The starting design is an 80-residue helical minibinder set against a 4'-phosphopantetheinyl transferase domain-containing protein from Plantibacter.

Target, possibly one domain of the protein: MSRPSRHPQPTVRLLPWARADELDLDGTADRLDEAARDRLEASSEAGARRFLFGRALLVCTVAETVGADARRVTVTARCPDCGLAHGRPQVRVDGVIVHASVSHTGGASVVALSVSNPVGVDVERLDAARFGGVEAVALSPAERERWLRLPERRRLRSLAEHWTAKEAVTKALGTGLTTDPATIGLTGYIGRAGGTVAEIAGRRFVVDHPTLAPDTVVATALLLP

Starting binder: MKKLTEEQLEELDKIIKEADSASDLAQALISLVFENKLDKDQVEQIYEKVKNVAEKKLEYIKISEEQIDSIYKRLLKVVE

Computed backbone of the complex, before any changes:
Amino acid sequence: MSRPSRHPQPTVRLLPWARADELDLDGTADRLDEAARDRLEASSEAGARRFLFGRALLVCTVAETVGADARRVTVTARCPDCGLAHGRPQVRVDGVIVHASVSHTGGASVVALSVSNPVGVDVERLDAARFGGVEAVALSPAERERWLRLPERRRLRSLAEHWTAKEAVTKALGTGLTTDPATIGLTGYIGRAGGTVAEIAGRRFVVDHPTLAPDTVVATALLLP
Amino acid sequence: MKKLTEEQLEELDKIIKEADSASDLAQALISLVFENKLDKDQVEQIYEKVKNVAEKKLEYIKISEEQIDSIYKRLLKVVE
Repeated sequence: MSRPSRHPQPTVRLLPWARADELDLDGTADRLDEAARDRLEASSEAGARRFLFGRALLVCTVAETVGADARRVTVTARCPDCGLAHGRPQVRVDGVIVHASVSHTGGASVVALSVSNPVGVDVERLDAARFGGVEAVALSPAERERWLRLPERRRLRSLAEHWTAKEAVTKALGTGLTTDPATIGLTGYIGRAGGTVAEIAGRRFVVDHPTLAPDTVVATALLLP
Repeated sequence: MKKLTEEQLEELDKIIKEADSASDLAQALISLVFENKLDKDQVEQIYEKVKNVAEKKLEYIKISEEQIDSIYKRLLKVVE
């Protein structure tokens, strides 16, 4: 007698940049706080568009999920450890925290939300040029040995699945680059919804790989209590 | 001591200018090191360049000293 896991599932949404007309970019730009406006103004044209797109997608997804007007969604970005802005936004609706994460790849953005637990999301396109050398950084020695035994045609997707899982974990953890991805242990079926558990430093995460677009790997990581 | 070529320096400058986050910068630099088969001396040149830029651009793409050191450690793994 087996029971499926009953962990809360994050809300996940991917939107291609070509569908930007579905977003209220002007209203989003008007409501940026000072730190976000400064970041937008300091960015390249492409970077500014990507940032604004991701923020608009985040705001509309939150508003839809909780049934609120987008103007009631506030977003700040502040690292609690160093005070610097980094990739995990802090989202509130009428003062209530919504955990969120945003990620971009060439041509699309993805957001993940949880009302209950810290969440991270990462997205990558299956592009071999993007992944050269990543195995040396992302995989423990044991993981790399297993990875090298895969048929070559499966290696890119498997690497992308491991990489996105570990990136999602570090985003949920809030440490980003300072966590060595090789130290994140993954168990279960990687690349399958509800099949992966990640562990680092006594913290555990549920990792999922929802299928949201062709030739694209998305991972979400949800911190377990 | 092997130096980065003019083309590699141009690509490095573009990567630094266009990065939106420390994580984005790290992955682009991993790719640069791997595709060009750079060695440890050339990775040291990248590290010194990134440190210098970070000291001058503190206001909007703030990259902490810890993040710069983390990037360096990752690049060294790609070399060896």

Binder helices 2 and 4 surround Leu177 on a target loop, while binder Asp20 and Lys77 form salt bridges with target Arg50 and Asp180, respectively. All structures and shifts in binding described here are computed, and none has been checked experimentally. Each step modifies the parent, the best design so far.

## Step 1

Q: What do S23D, S31L and K77L do?

A: They are predicted to impair binding greatly, leaving no reliable pose. Binder Ser23 hydrogen-bonds to target Glu167, which an aspartate may repel, and leucine cannot keep Lys77's salt bridge.

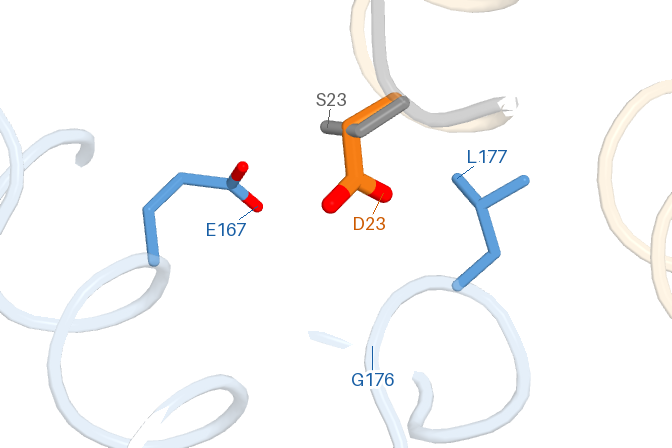
S23D overlaid on the parent's pose, with the old side chain gray, the new orange, and target Glu167, Gly176 and Leu177 blue. In every panel, a dashed line is a polar contact in that particular model; some don't hold up in repeat predictions, and the text doesn't count them.

## Step 2

Q: How do E18I, Q67N and K77E fare?

A: The modelled interaction gets far weaker, and its geometry is uncertain. K77E plausibly turns attraction to target Asp180 into repulsion, while shortening binder Gln67 may loosen its contact with target Leu177.

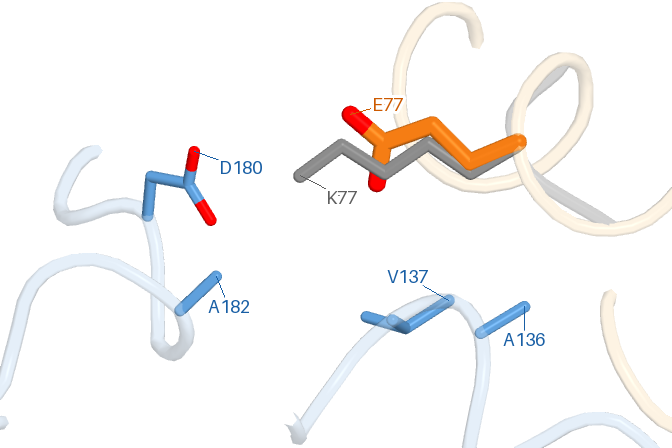
K77E on the parent's pose, near target Ala136 and Asp180.

## Step 3

Q: What follows from A26S, I30K and E35Q in helix 2?

A: Predicted binding is severely impaired, with no dependable placement. Binder Ala26 normally touches target Leu177, and Ile30 lies against target Gly133 and Val137. Polar replacements probably suit these nonpolar surfaces poorly.

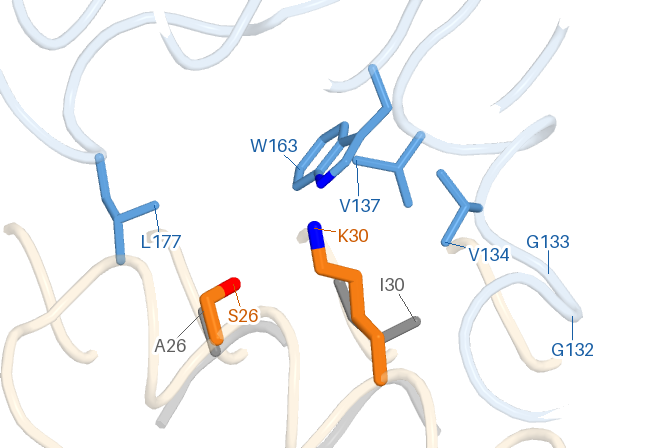
I30K and A26S with target Gly133, Val137 and Leu177.

## Step 4

Q: What about A26M, E66L and I71L?

A: Predicted binding is essentially unchanged, so the parent stays. Binder Met26 and Leu71 retain contact with target Leu177, conserving nonpolar character. Position 66 loses target Thr178, perhaps offset by new contacts elsewhere.

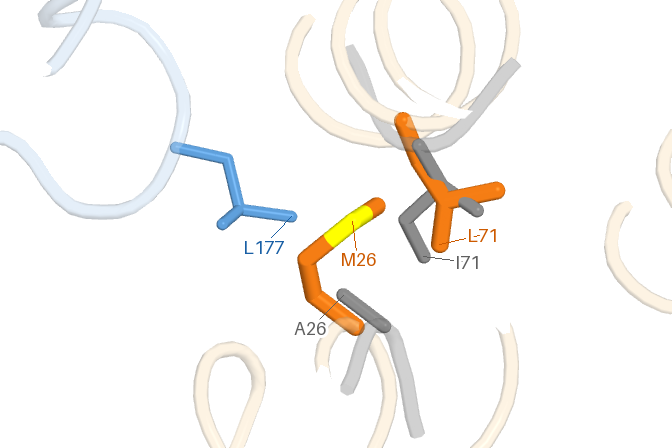
A26M and I71L beside target Leu177.

## Step 5

Q: What happens with A22I, F34H and S64L?

A: The modelled interaction becomes much weaker, and no trustworthy pose emerges. Histidine may fit target Gly132 and Gly133 less well than binder Phe34. Branching at position 22, beside target Leu177, could also matter.

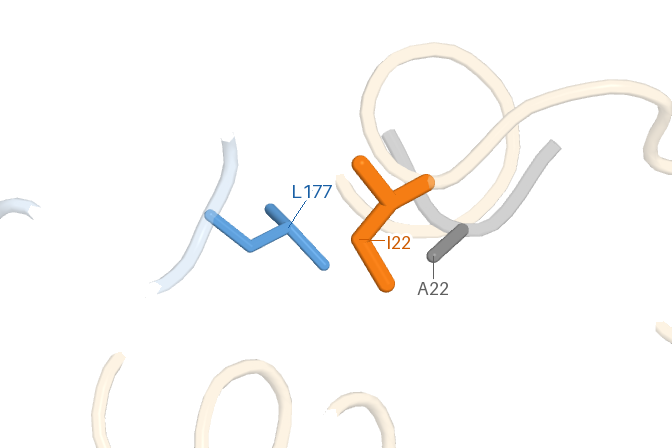
A22I overlaid on the parent's pose beside target Leu177.

## Step 6

Q: How do D20M, A22K and D24E affect binding?

A: They are predicted to improve it, and all enter the new parent. Binder loop position 20 trades its salt bridge for methionine packing against target Gly47 and Arg50. Binder Glu24 now pairs with that arginine, probably because it reaches farther than Asp24, which has no stable partner. Binder Lys22 still touches target Leu177, though Ala26 no longer does.

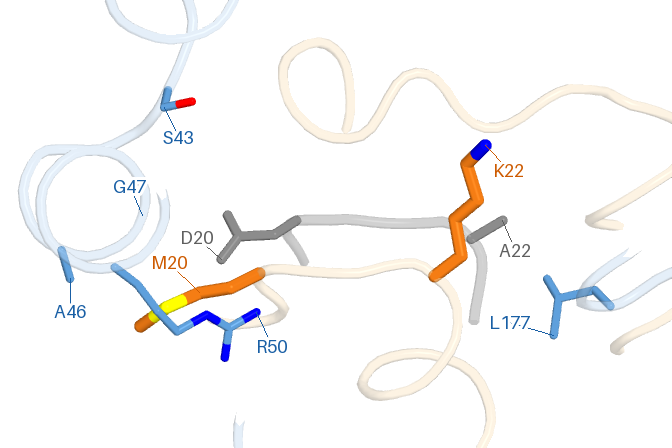
D20M and A22K with target Gly47, Arg50 and Leu177.

## Step 7

Q: What do S21T, E24H and Q27R bring?

A: The modelled interaction gets weaker. Binder Thr21 and His24 reach target His104, but the bridge to target Arg50 disappears. Binder Arg27 pairs with target Glu124 yet sits near target Arg130. The lost bridge and like-charge repulsion may outweigh the added contacts.

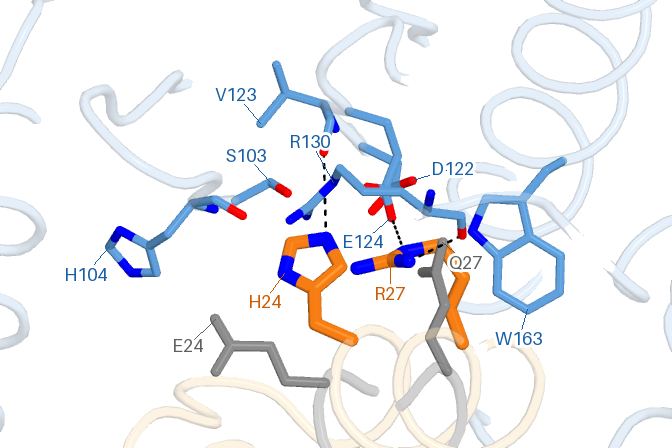
Q27R and E24H among target His104, Glu124, Arg130 and Trp163.

## Step 8

Q: What is the effect of I30A, Y60H and R74K?

A: Binding is predicted to suffer greatly. Binder Ala30 loses isoleucine's packing against target Gly133, Val134 and Val137. Unlike arginine, binder Lys74 misses target Pro181 and the Thr179 backbone, though it still hydrogen-bonds to the Leu177 backbone. Either loss could be responsible.

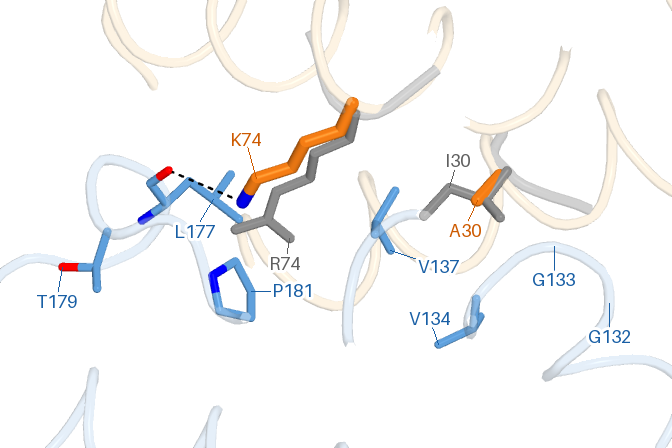
R74K and I30A with target Val137, Leu177, Thr179 and Pro181.

## Step 9

Q: How do K22I, E66Q and K77H compare with the parent?

A: They make the modelled interaction far weaker. Binder positions 22 and 66 keep their partners, but His77 rests on target Ala136 instead of bridging to Asp180. Shorter and mostly neutral, histidine is probably a poor stand-in for lysine.

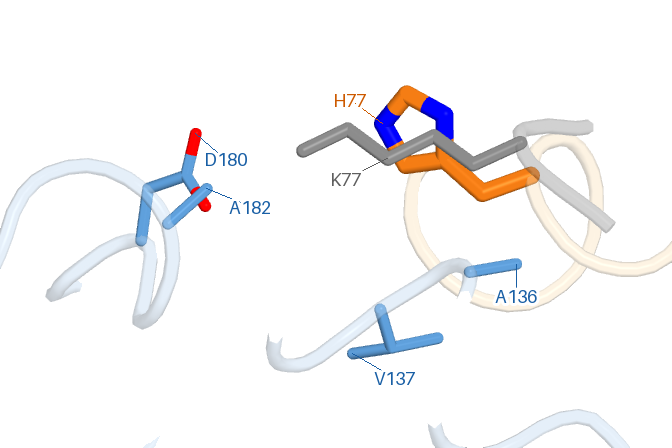
K77H near target Ala136 and Asp180.

## Step 10

Q: What comes of M20W, S21Y and E24R?

A: Predicted binding is sharply impaired, with no clear docking arrangement. Binder Arg24 would replace the bridge to target Arg50 with like charges, and the aromatic rings may crowd the nearby binder loop.

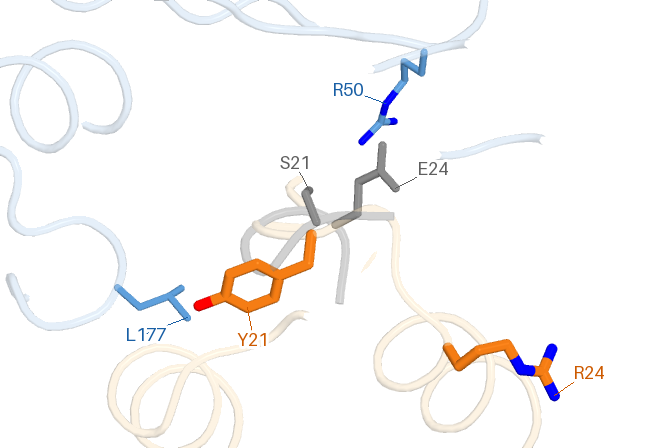
E24R and S21Y on the parent's pose, with target Arg50 and Leu177.

## Step 11

Q: What about S31G, E66R and V78L?

A: These are predicted to impair binding. The contacts do not explain why: binder position 66 still touches target Thr178, and Leu78 meets target Gly133 more fully than valine. Glycine might destabilize helix 2.

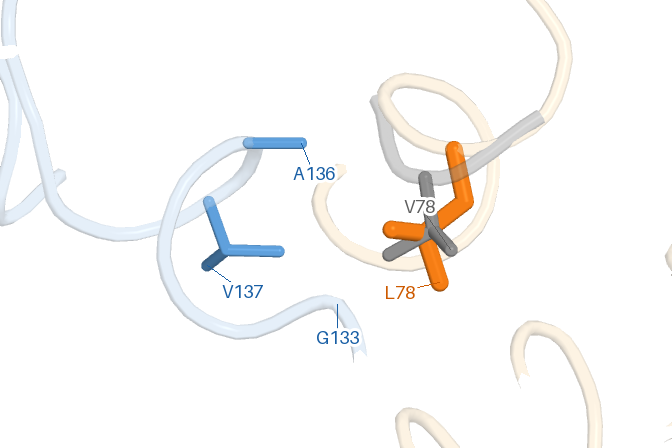
V78L beside target Gly133, Ala136 and Val137.

## Step 12

Q: How does the design respond to S31M, Y60F and K77Y?

A: Its modelled interaction gets much weaker, and the pose is unresolved. Tyrosine lacks lysine's charge for target Asp180, while binder Met31 may be too bulky where serine only grazes target Ala129 and Gly132.

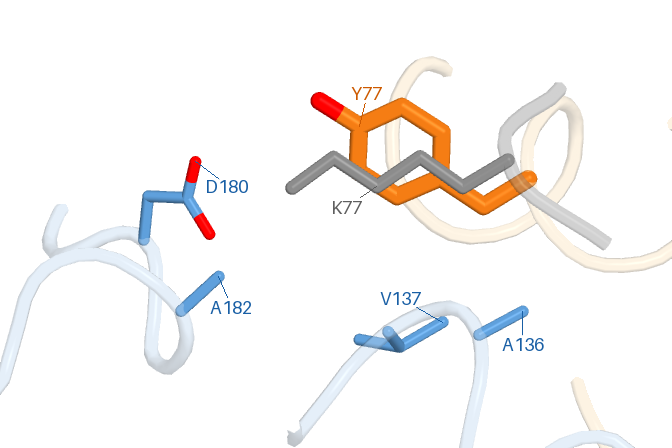
K77Y with target Ala136 and Asp180.

## Step 13

Q: What results from M20K, E66D and K77F?

A: A large loss of binding is predicted, without a credible pose. Binder Lys20 would bring positive charge toward target Arg50, and Phe77 cannot form a salt bridge. Both may contribute.

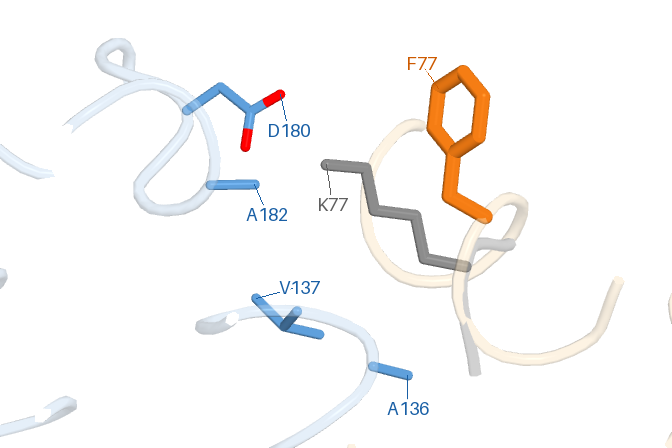
K77F on the parent's pose, near target Ala136 and Asp180.

## Step 14

Q: What do S21Q, I30M and R74L do?

A: They are predicted to impair binding severely, leaving the placement uncertain. Leucine cannot reproduce binder Arg74's hydrogen bonds to the target backbone, and flexible Met30 may fit less snugly than isoleucine.

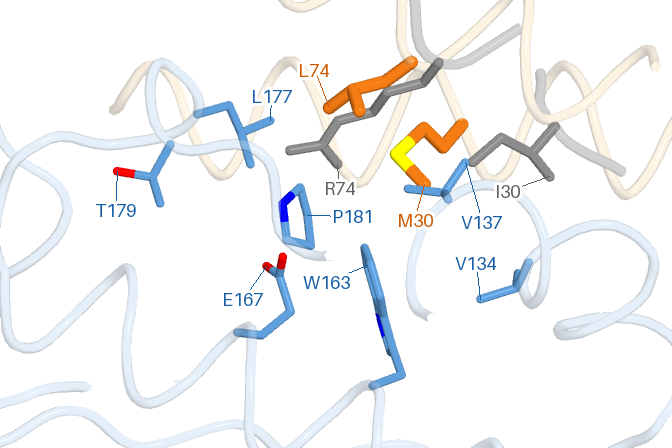
R74L and I30M with target Val134, Val137, Leu177 and Thr179.

## Step 15

Q: How do S70N, I71E and K77E in helix 4 fare?

A: The modelled interaction is far weaker, with no settled geometry. Likely costs are a charge where binder Ile71 meets hydrophobic target Leu177, and an acid facing target Asp180.

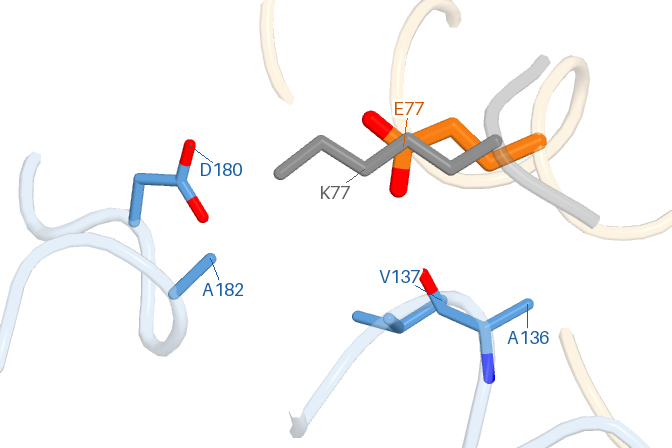
K77E near target Asp180 and Ala182.

## Step 16

Q: What happens with S23R, Q27L and Q67E?

A: The modelled interaction gets stronger, and this variant becomes the parent. Where serine hydrogen-bonds to target Glu167, binder Arg23 forms a salt bridge, also touching target Lys171 and hydrogen-bonding to Thr170 and the Gly176 backbone. Binder Leu27 exchanges glutamine's hydrogen bonds for packing against target Trp163. Binder Glu67 adds a hydrogen bond to the target Leu177 backbone, while Ser70 loses contact. Arginine's reach and charge plausibly help, but its share is not isolated.

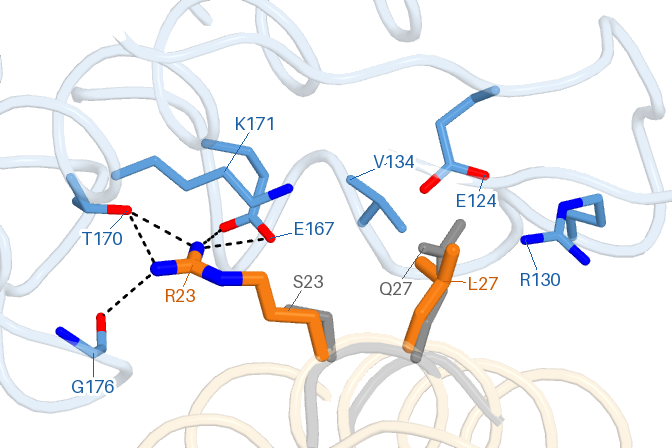
S23R and Q27L with target Arg130, Glu167, Thr170, Lys171 and Gly176.

## Step 17

Q: What follows from S21D, K40P and A54Y?

A: They are predicted to impair binding. Contacts offer little explanation: binder Ser21 only brushes target Arg50, and none of the replacements consistently touches the target. Proline may disrupt helix 3.

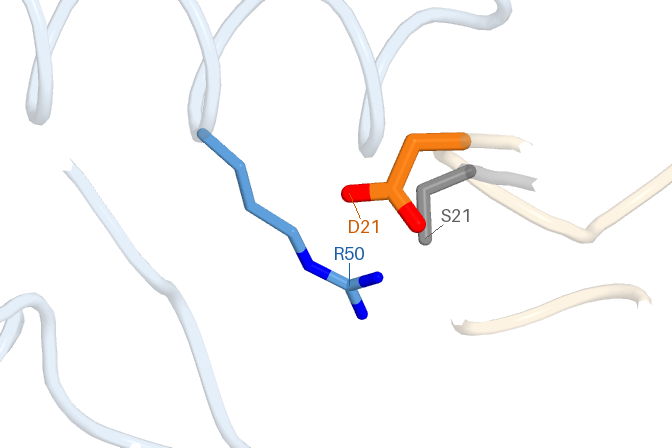
S21D with target Arg50.

## What the predictions favor

The best design carries D20M, A22K and D24E from step 6, plus S23R, Q27L and Q67E from step 16.

Final binder: MKKLTEEQLEELDKIIKEAMSKRELALALISLVFENKLDKDQVEQIYEKVKNVAEKKLEYIKISEEEIDSIYKRLLKVVE

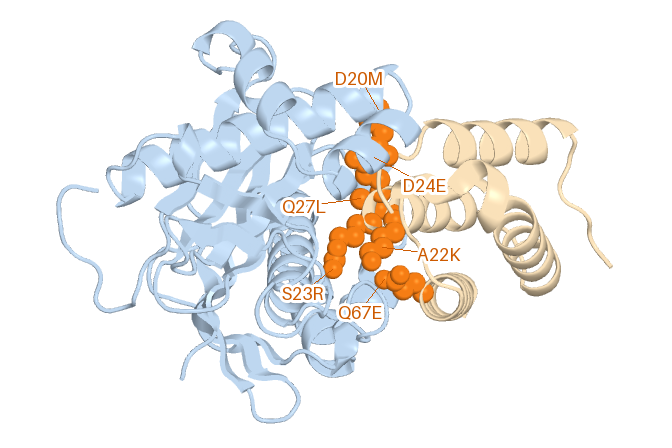
The final complex, with the target pale blue, the binder pale orange and side chains differing from the start as orange spheres.

Because substitutions come in groups, individual preferences are inferences. The predictions favor complementary charges: binder Arg23 for target Glu167, Glu24 for target Arg50, and Lys77 for target Asp180. They also favor nonpolar packing, with binder Met20 on target Gly47 and Arg50, Leu27 on target Trp163, Ile30 on target Val134 and Val137, and Phe34 on target Gly132 and Gly133. Binder Lys22, Glu67, Ile71 and Arg74 enclose target Leu177, with the glutamate and arginine hydrogen-bonding to that loop's backbone.

The same predictions argue against replacing binder Ile30, Arg74 or Lys77, facing target charges with like charges and, more tentatively, putting glycine or proline into the helices.